# A helical minibinder against a bacterial GAF domain

An exposed patch of β-strands poses an awkward chemical problem: its nonpolar side chains invite burial, while nearby backbone groups and charged residues need partners if a binder displaces their water. The target here, a GAF domain-containing protein from an Actinomycetes bacterium, offered such a patch, rich in leucine and valine and bordered by loops with acidic residues.

Target sequence: MAGEQVERAAAALEQEQTVSGLLTTACRELVEAFDAGACVVSRVVGDLLVLLAEFSREERPAGLGHEYLISDYPLTAETIAVGEPRAVSLLDESPEPMEAALLRSFGFESLLMVCLPSGESCWGLVEIYANGKAFDEEQGAVAGEIAALTGRRLERIEAS

Starting binder, 63 residues: SKEEALERLLKFFEENPKDIYDEAIEEYEESGGDINALLVVLFKWAVKNSKEARQLFVEYALQ

In silico complex, binder last:
């Protein structure tokens, strides 16, 4: 199951020839693998998250993700600094307040964050949003594997 | 190039909105020349106010 999701994503990512197409495909593969509601990828630039790609099951009127400062979001900042997946849910007893407020503003209940590595520890941030469920450690590991594949393909596209 | 993308971004802000550009320059100087301090000021405005400025940030981020 997890291996099939990663293999499917790898095949799809390999077909992409542009950064924009690659990141959008990564978002789509993650949404499908987890039956999630949406996924975005942002570039990490100092304290900024610059939104590069989004895939959502339902059309949304406004952008999704952290378009503001990383330092305003403790769990997000930890994800970027450590490079390990982090999950937060409104279903938790005591979710980190800033990410919880973000979730409420977007109408989602749960968020999984992983780094997209490329030439450095955290080139970008992948954010996966869902309702009706919380993300577990296995999903974090699968998302991390897909992000790593995406980062390797990104490096090849940028080198050519 | 990153330099060319940054130049286009800064040119956008030099004329409008000049108040935000002046604030960004002040933060840059106070930080001892940290370009990220400048970009924080500009980005906060761009996200709320201008698709064109937001797109210039995307171009910069991809360099």
């Amino acid at each position: 199951m997890a291996g099939e999701q990663v293999e499917r994503a790898a095949a799809a990512l390999e077909q992409e020839q542009t950064v924009s197409g690659l990141l959008t495909t990564a978002c789509r593969e993650l949404v499908e693998a987890f039956d999630a509601g949406a996924c975005v990828v942002s570039r990490v630039v100092g304290d900024l998250l610059v939104l590069l790609a989004e895939f959502s099951r339902e059309e949304r009127p406004a952008g999704l993700g952290h378009e503001y400062l990383i330092s305003d979001y403790p769990l997000t900042a930890e994800t970027i600094a450590v490079g390990e997946p982090r999950a937060v849910s409104l279903l938790d007893e005591s979710p980190e307040p800033m990410e919880a407020a973000l979730l409420r503003s977007f109408g989602f209940e749960s968020l999984l964050m992983v780094c997209l590595p490329s030439g450095e520890s955290c080139w970008g941030l992948v954010e996966i949003y869902a309702n009706g469920k919380a993300f577990d450690e296995e999903q974090g590991a699968v998302a991390g594997e897909i992000a790593a594949l995406t980062g390797r393909r990104l490096e090849r596209i940028e080198a050519s | 190039s990153k330099e060319e993308a940054l130049e286009r971004l800064l040119k956008f802000f030099e004329e409008n909105p000049k108040d935000i550009y002046d604030e960004a320059i002040e933060e840059y100087e106070e930080s001892g020349g940290d370009i990220n301090a400048l970009l924080v000021v500009l980005f906060k405005w761009a996200v709320k106010n201008s698709k064109e400025a937001r797109q210039l940030f995307v171009e910069y981020a991809l360099q």

All structures and binding outcomes described here were computed, not measured.

The binder began with helices 3 and 4 against the target. At each step, a script introduced one or more mutations into the working design, meaning the best one so far, and the variant was compared with it.

## Helix 4 and its neighbours on the strands

The first step was p.Leu39Phe/p.Ala61Pro/p.Leu62Met. Binder Leu39 had grazed target Leu48, Ala61 had packed against target Arg43 and Val50 with a backbone hydrogen bond to Arg43, and Leu62 had rested on target Leu52. The variant was far inferior by the score and could not be placed reliably. Proline in a helix was an obvious suspect, although three simultaneous mutations left the cause open.

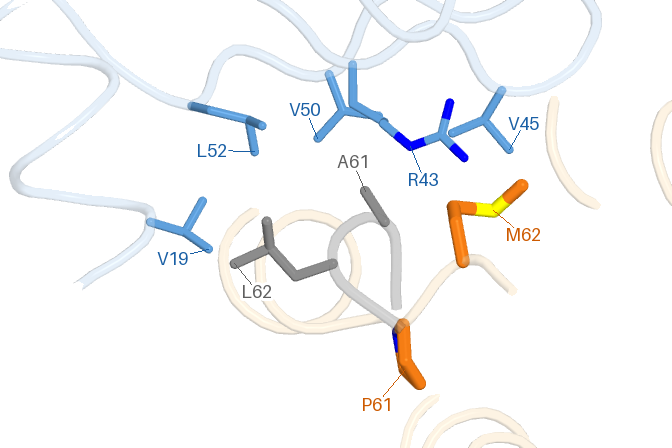
The p.Leu62Met and p.Ala61Pro mutations overlaid on the earlier pose near target Arg43, Val50 and Leu52, with old side chains gray, new ones orange and target residues blue. The close-ups each come from a single predicted structure, whose polar contacts are dashed; the description keeps to bonds found in a majority of the models.

Next, p.Leu62Arg alone replaced the leucine lying against target Leu52. The modelled interface deteriorated sharply. Arginine still packed on Leu52 and even hydrogen-bonded to its backbone, but this apparently did not repay the cost of putting a charged, flexible side chain at a nonpolar spot.

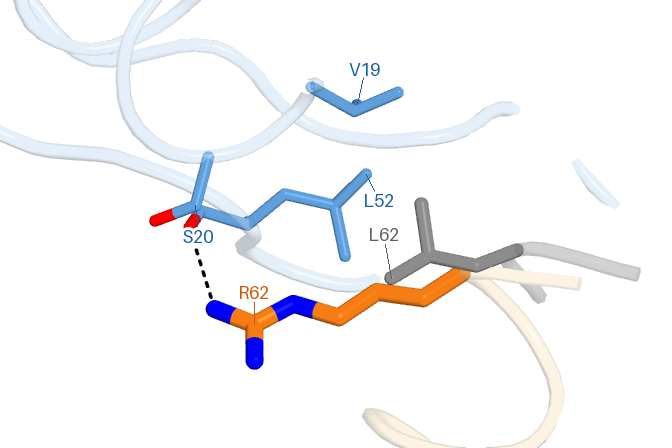
The p.Leu62Arg mutation beside target Val19, Ser20 and Leu52.

With p.Leu62Gly, the side chain touching target Leu52 was removed altogether. This too was far inferior by the score, and no dependable binding mode emerged. Glycine offers little to bury and favors helices poorly, so together with the arginine result it suggested a need for nonpolar bulk here.

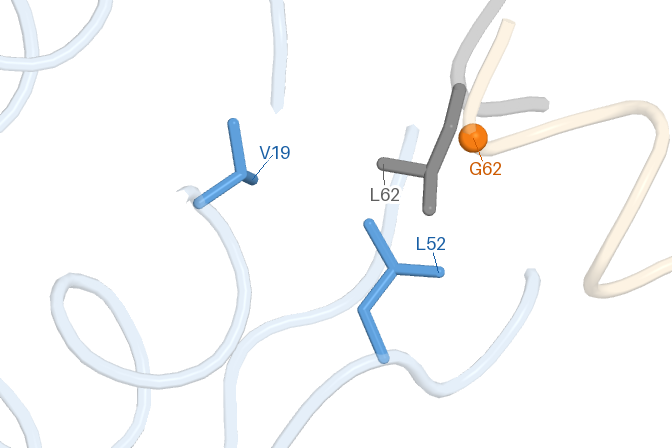
The p.Leu62Gly mutation with target Val19 and Leu52.

The step p.Val40Ile/p.Phe57Glu/p.Leu62Phe involved both helices. Binder Val40 had packed on target Leu48 and Leu69, Phe57 had brushed Leu48 and Val50, and Leu62 had met Leu52. A large deterioration of the modelled interface followed, leaving the binder's position uncertain. A carboxylate near nonpolar residues or a ring at position 62 might have been responsible, but neither was isolated.

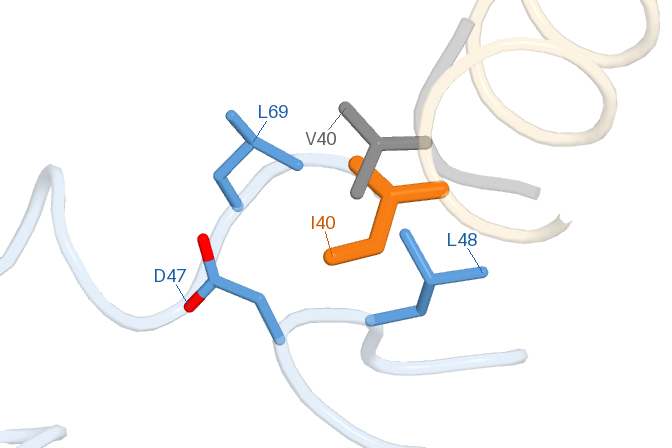
The p.Val40Ile mutation superimposed on the earlier pose, near target Asp47, Leu48 and Leu69.

Then p.Ala61Pro was tried by itself, at the alanine that sat against target Val50 and hydrogen-bonded through its backbone to Arg43. By the score it was greatly inferior, with no credible docked arrangement. Proline probably distorted the helix where its backbone approached the target, and this mutation could have sufficed to explain the first step.

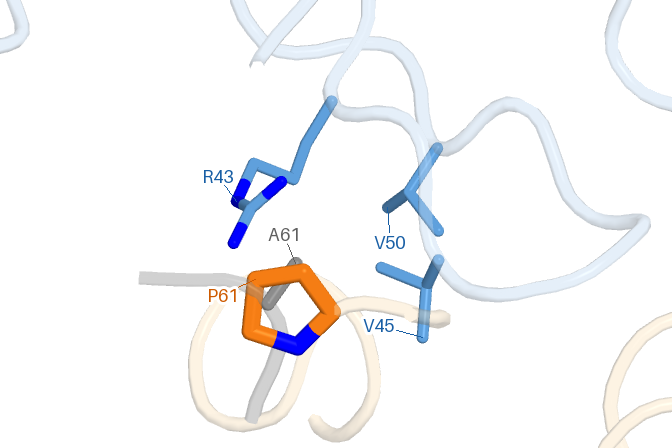
The p.Ala61Pro mutation laid over the earlier pose, with target Arg43, Val45 and Val50.

In p.Val40Tyr/p.Phe57Val/p.Leu62Asn, the residues replaced were again the valine on target Leu48 and Leu69, the phenylalanine skimming Leu48 and Val50, and the leucine on Leu52. The modelled interface deteriorated severely, and its geometry was unresolved. Crowding by tyrosine, lost bulk at 57 and polarity at 62 were all plausible causes. The starting sequence remained the working design.

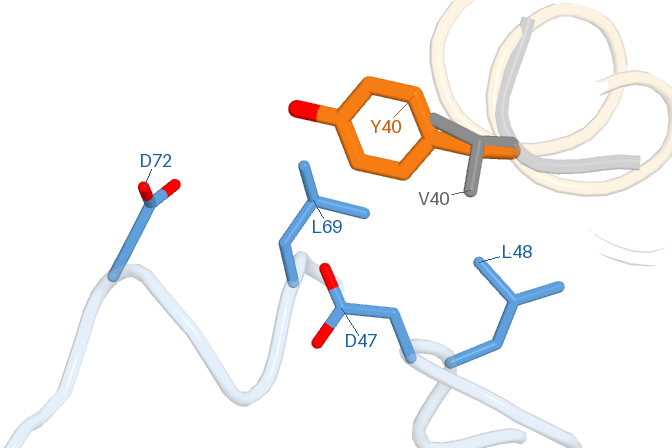
The p.Val40Tyr mutation overlaid on the earlier pose among target Asp47, Leu48, Leu69 and Asp72.

## The polar margins

The mutation p.Asn36Gln lengthened a helix 3 residue that had only just reached target Gly46. It was superior by the score and entered the working design. Gln36 hydrogen-bonded to the backbone of target Asp47, while binder Val58 gained packing on Leu52. The extra methylene probably let the side chain reach the loop more comfortably.

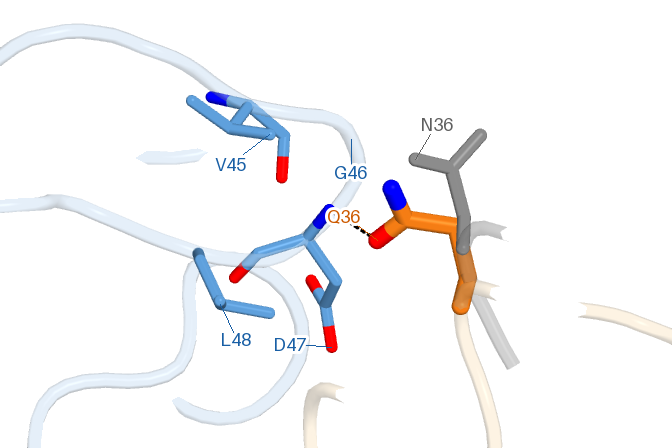
The p.Asn36Gln mutation beside target Val45, Gly46, Asp47 and Leu48.

On helix 4 came p.Arg54Gln. This arginine had formed a salt bridge with target Glu67 in the starting model, but in the working design it merely grazed target Ala62. The modelled interface improved, and the mutation was kept. Gln54 made no persistent target contact, and binder Phe43 gained packing on Glu67 while losing it on Leu49. A small shift in seating may have helped, though the contacts gave no clear explanation.

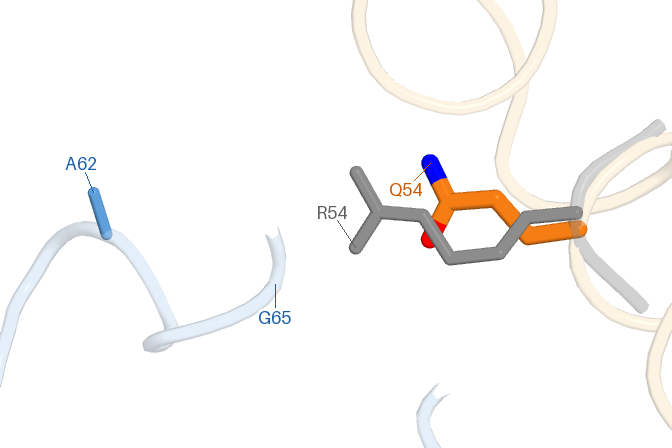
The p.Arg54Gln mutation with target Ala62 and Gly65.

## Helix 3 and the surfaces beyond it

The next step was p.Phe43Gly/p.Lys44Tyr/p.Leu62Met. Binder Phe43 had covered target Leu48, Val50 and Glu67, Lys44 had lain along Glu67 and Leu69, and Leu62 now touched Trp123 as well as Leu52. The result was far inferior by the score, without a trustworthy model of the complex. Deleting the ring presumably left a sizeable gap, but the other mutations could also have contributed.

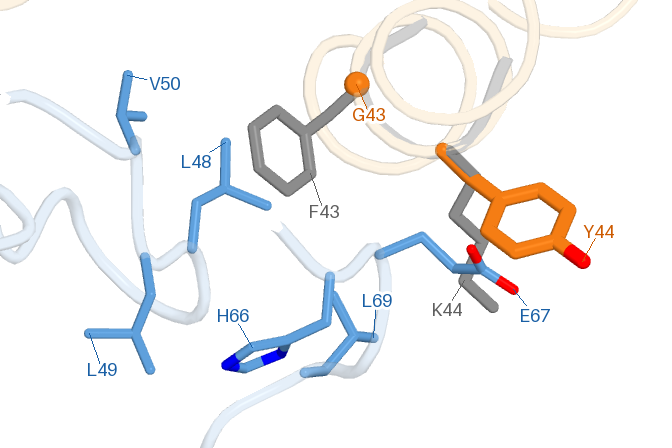
The p.Phe43Gly and p.Lys44Tyr mutations on the earlier pose, facing target Leu48, Val50, Glu67 and Leu69.

On its own, p.Val40Ile added a carbon to the valine then packing on target Leu69. The score was essentially unchanged, so valine stayed. Ile40 held the same contact, and binder Gln36 gained packing on target Gly46. Either β-branched side chain seemed to fit, making isoleucine an unlikely sole cause of the earlier triple mutant's decline.

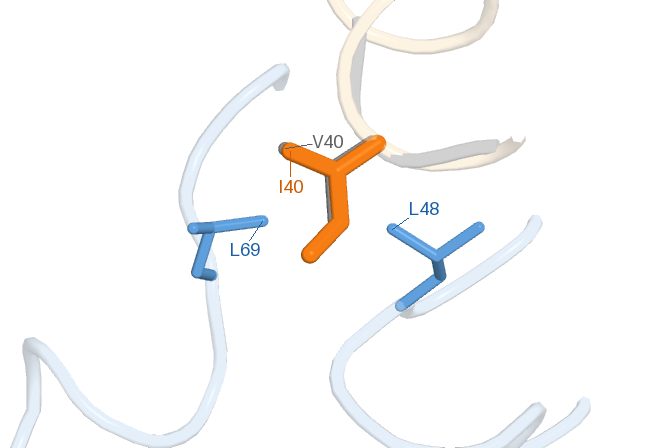
The p.Val40Ile mutation next to target Leu48 and Leu69.

With p.Phe43Tyr, a hydroxyl was added to the ring lying on target Leu48, Val50 and Glu67. The modelled interface neither improved nor deteriorated appreciably, and phenylalanine was retained. Tyr43 kept the Leu48 and Val50 packing, lost Glu67, and hydrogen-bonded to the backbone of Leu49 and Leu51; binder Val40 also picked up Leu48. The new bonds may only have offset the cost of stripping water from the hydroxyl.

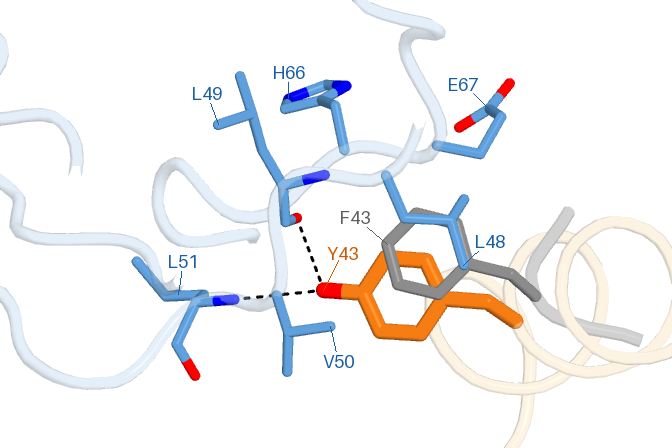
The p.Phe43Tyr mutation near target Leu48, Leu49, Val50, Leu51 and Glu67.

The combination p.Pro17Arg/p.Glu27Arg/p.Val40Ile changed a loop proline and a helix 2 glutamate, neither in steady contact with the target, along with the valine on target Leu69. This variant was superior by the score, and all three mutations were carried forward. Neither arginine made a lasting target contact, Ile40 stayed on Leu69, and Gln36 again packed on Gly46. Since isoleucine alone had been neutral, the arginines probably contributed, perhaps by easing charge repulsion with the acidic target or by affecting the binder's fold. The contacts did not explain the gain.

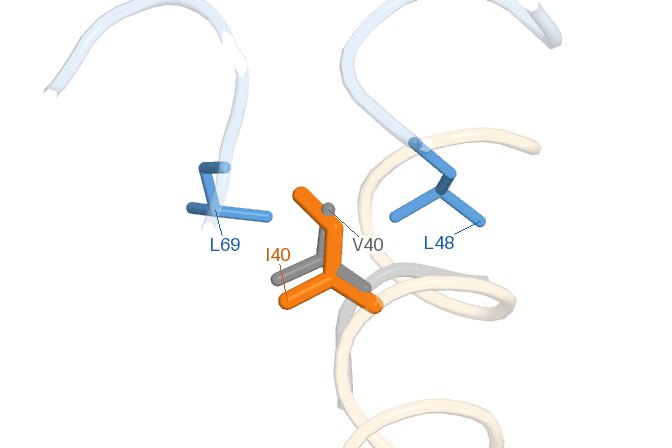
The p.Val40Ile mutation from this combination, with target Leu48 and Leu69.

## The face shared by helices 3 and 4

In p.Leu39Met/p.Ile40Thr/p.Ala61Leu, the outgoing residues were the leucine glancing off target Leu48, the isoleucine on Leu69, and the alanine against Arg43 and Val50. The modelled interface deteriorated greatly, and no orientation could be assigned with confidence. Leucine may have been too large for position 61, or threonine too polar for position 40.

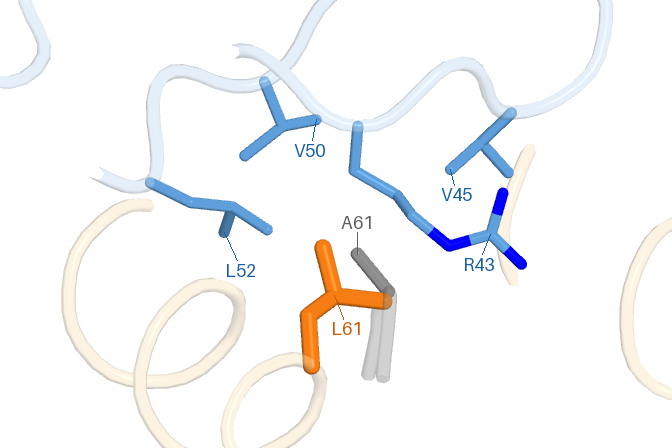
The p.Ala61Leu mutation among target Arg43, Val45, Val50 and Leu52.

The single mutation p.Ala61Glu replaced the methyl group nestled against target Arg43 and Val50, at the residue whose backbone bonded to Arg43. It proved far inferior by the score, and the binder had no well-defined placement. Although glutamate could in principle pair with arginine, every replacement here was consistent with a close approach that left room for little more than alanine.

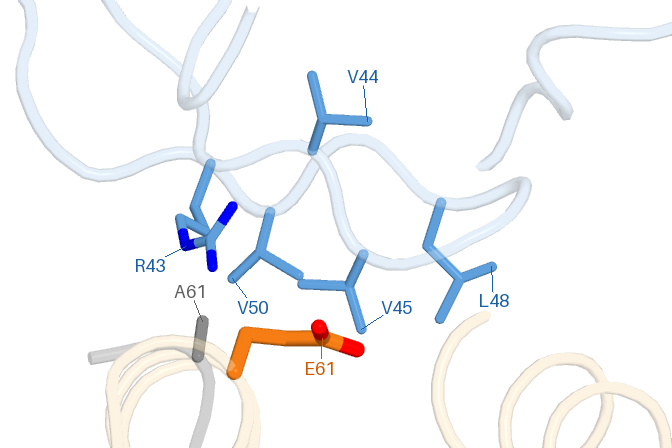
The p.Ala61Glu mutation superimposed on the earlier pose beside target Arg43, Val45, Leu48 and Val50.

Binder Phe57, by now packed on target Val50, was exchanged in p.Phe57Arg. There was a large deterioration in the modelled interface. Arg57 still touched Val50 and formed a salt bridge with Glu67, and Ile40 gained Leu48. However, binder Lys44 and Lys48 lost their packing on Glu67, and Val58 lost Leu52. The arginine seemingly competed with the lysines, while the missing ring may have loosened the nonpolar packing.

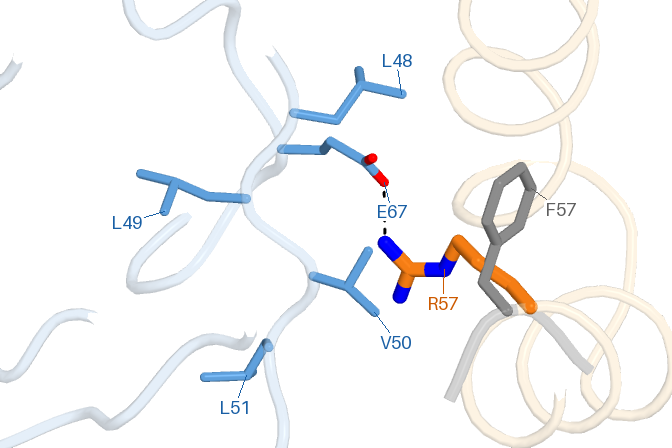
The p.Phe57Arg mutation with target Leu48, Val50 and Glu67.

At the helix 3 margin, p.Gln36Met replaced an amide that packed on target Gly46 and hydrogen-bonded to the backbone of Val45 and Asp47. By the score the two designs were about level, so glutamine remained. Met36 gave up the hydrogen bonds but packed on Gly46 and Leu48. Both residues are longer than asparagine, suggesting that reach mattered more than a particular bond.

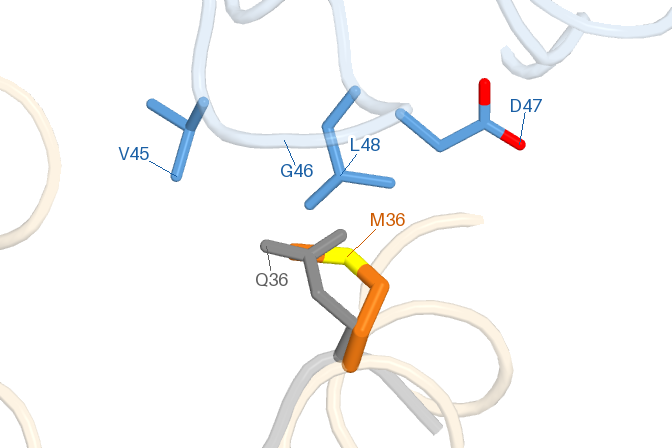
The p.Gln36Met mutation alongside target Val45, Gly46, Asp47 and Leu48.

The step p.Leu39Glu/p.Phe43Leu/p.Lys44Met altered the leucine lightly touching target Leu48, the ring on Leu48, Val50 and Glu67, and the lysine on Glu67 and Leu69. The variant was much inferior by the score and yielded no convincing bound structure. A partly buried acid, a smaller side chain at 43 and a lost positive charge near Glu67 could each have played a part.

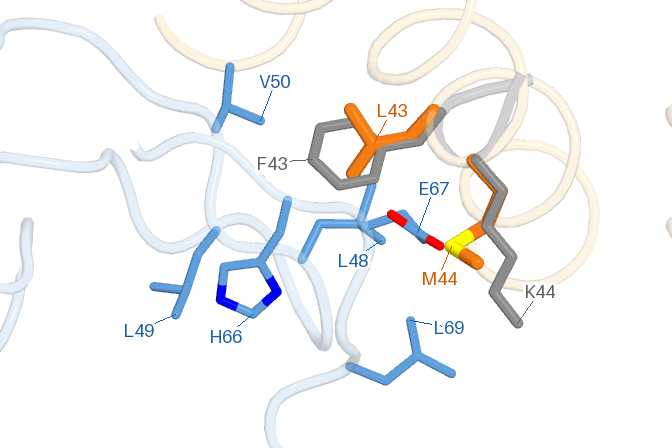
The p.Phe43Leu and p.Lys44Met mutations overlaid on the earlier pose near target Leu48, Val50, Glu67 and Leu69.

## The interface as a whole

The best design carried p.Pro17Arg/p.Glu27Arg/p.Asn36Gln/p.Val40Ile/p.Arg54Gln. It was far superior to the start by the score, and its interface was predicted with confidence.

Final binder: SKEEALERLLKFFEENRKDIYDEAIERYEESGGDIQALLIVLFKWAVKNSKEAQQLFVEYALQ

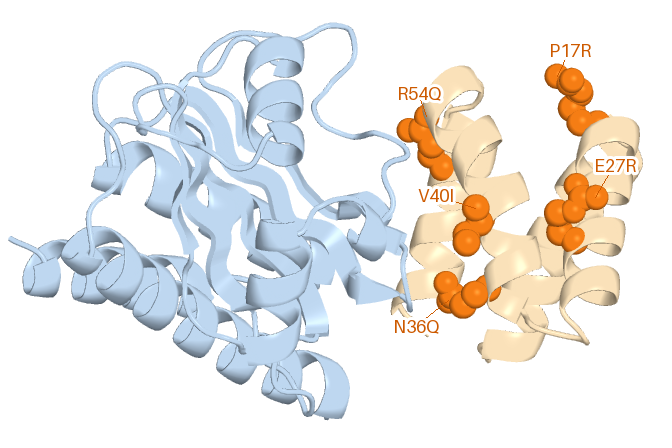
The final complex, with the target pale blue, the binder pale orange and side chains differing from the start as orange spheres.

The predictions favored a nonpolar centre over the target's strands. On binder helix 4, this meant Phe57 on target Val50, Val58 on Leu52, Leu62 on Leu52 and Trp123, and a small Ala61 close enough to hydrogen-bond through its backbone to Arg43. On helix 3, they favored an aromatic ring at 43, phenylalanine or tyrosine, over target Leu48 and Val50, and valine or isoleucine at 40 against Leu69.

At the margins, they favored a long, uncharged residue at binder position 36 reaching target Gly46, and glutamine over arginine at 54. Binder Lys44, Val47 and Lys48 surrounded target Glu67, with Lys48 forming a salt bridge, although none was tested singly. The two arginines away from the interface were supported only in combination.

The models argued against proline or glutamate at binder position 61, glycine at 62, and arginine at 57 or 62. On this surface, a new hydrogen bond or salt bridge did not make up for replacing a well-seated nonpolar side chain with a charged one.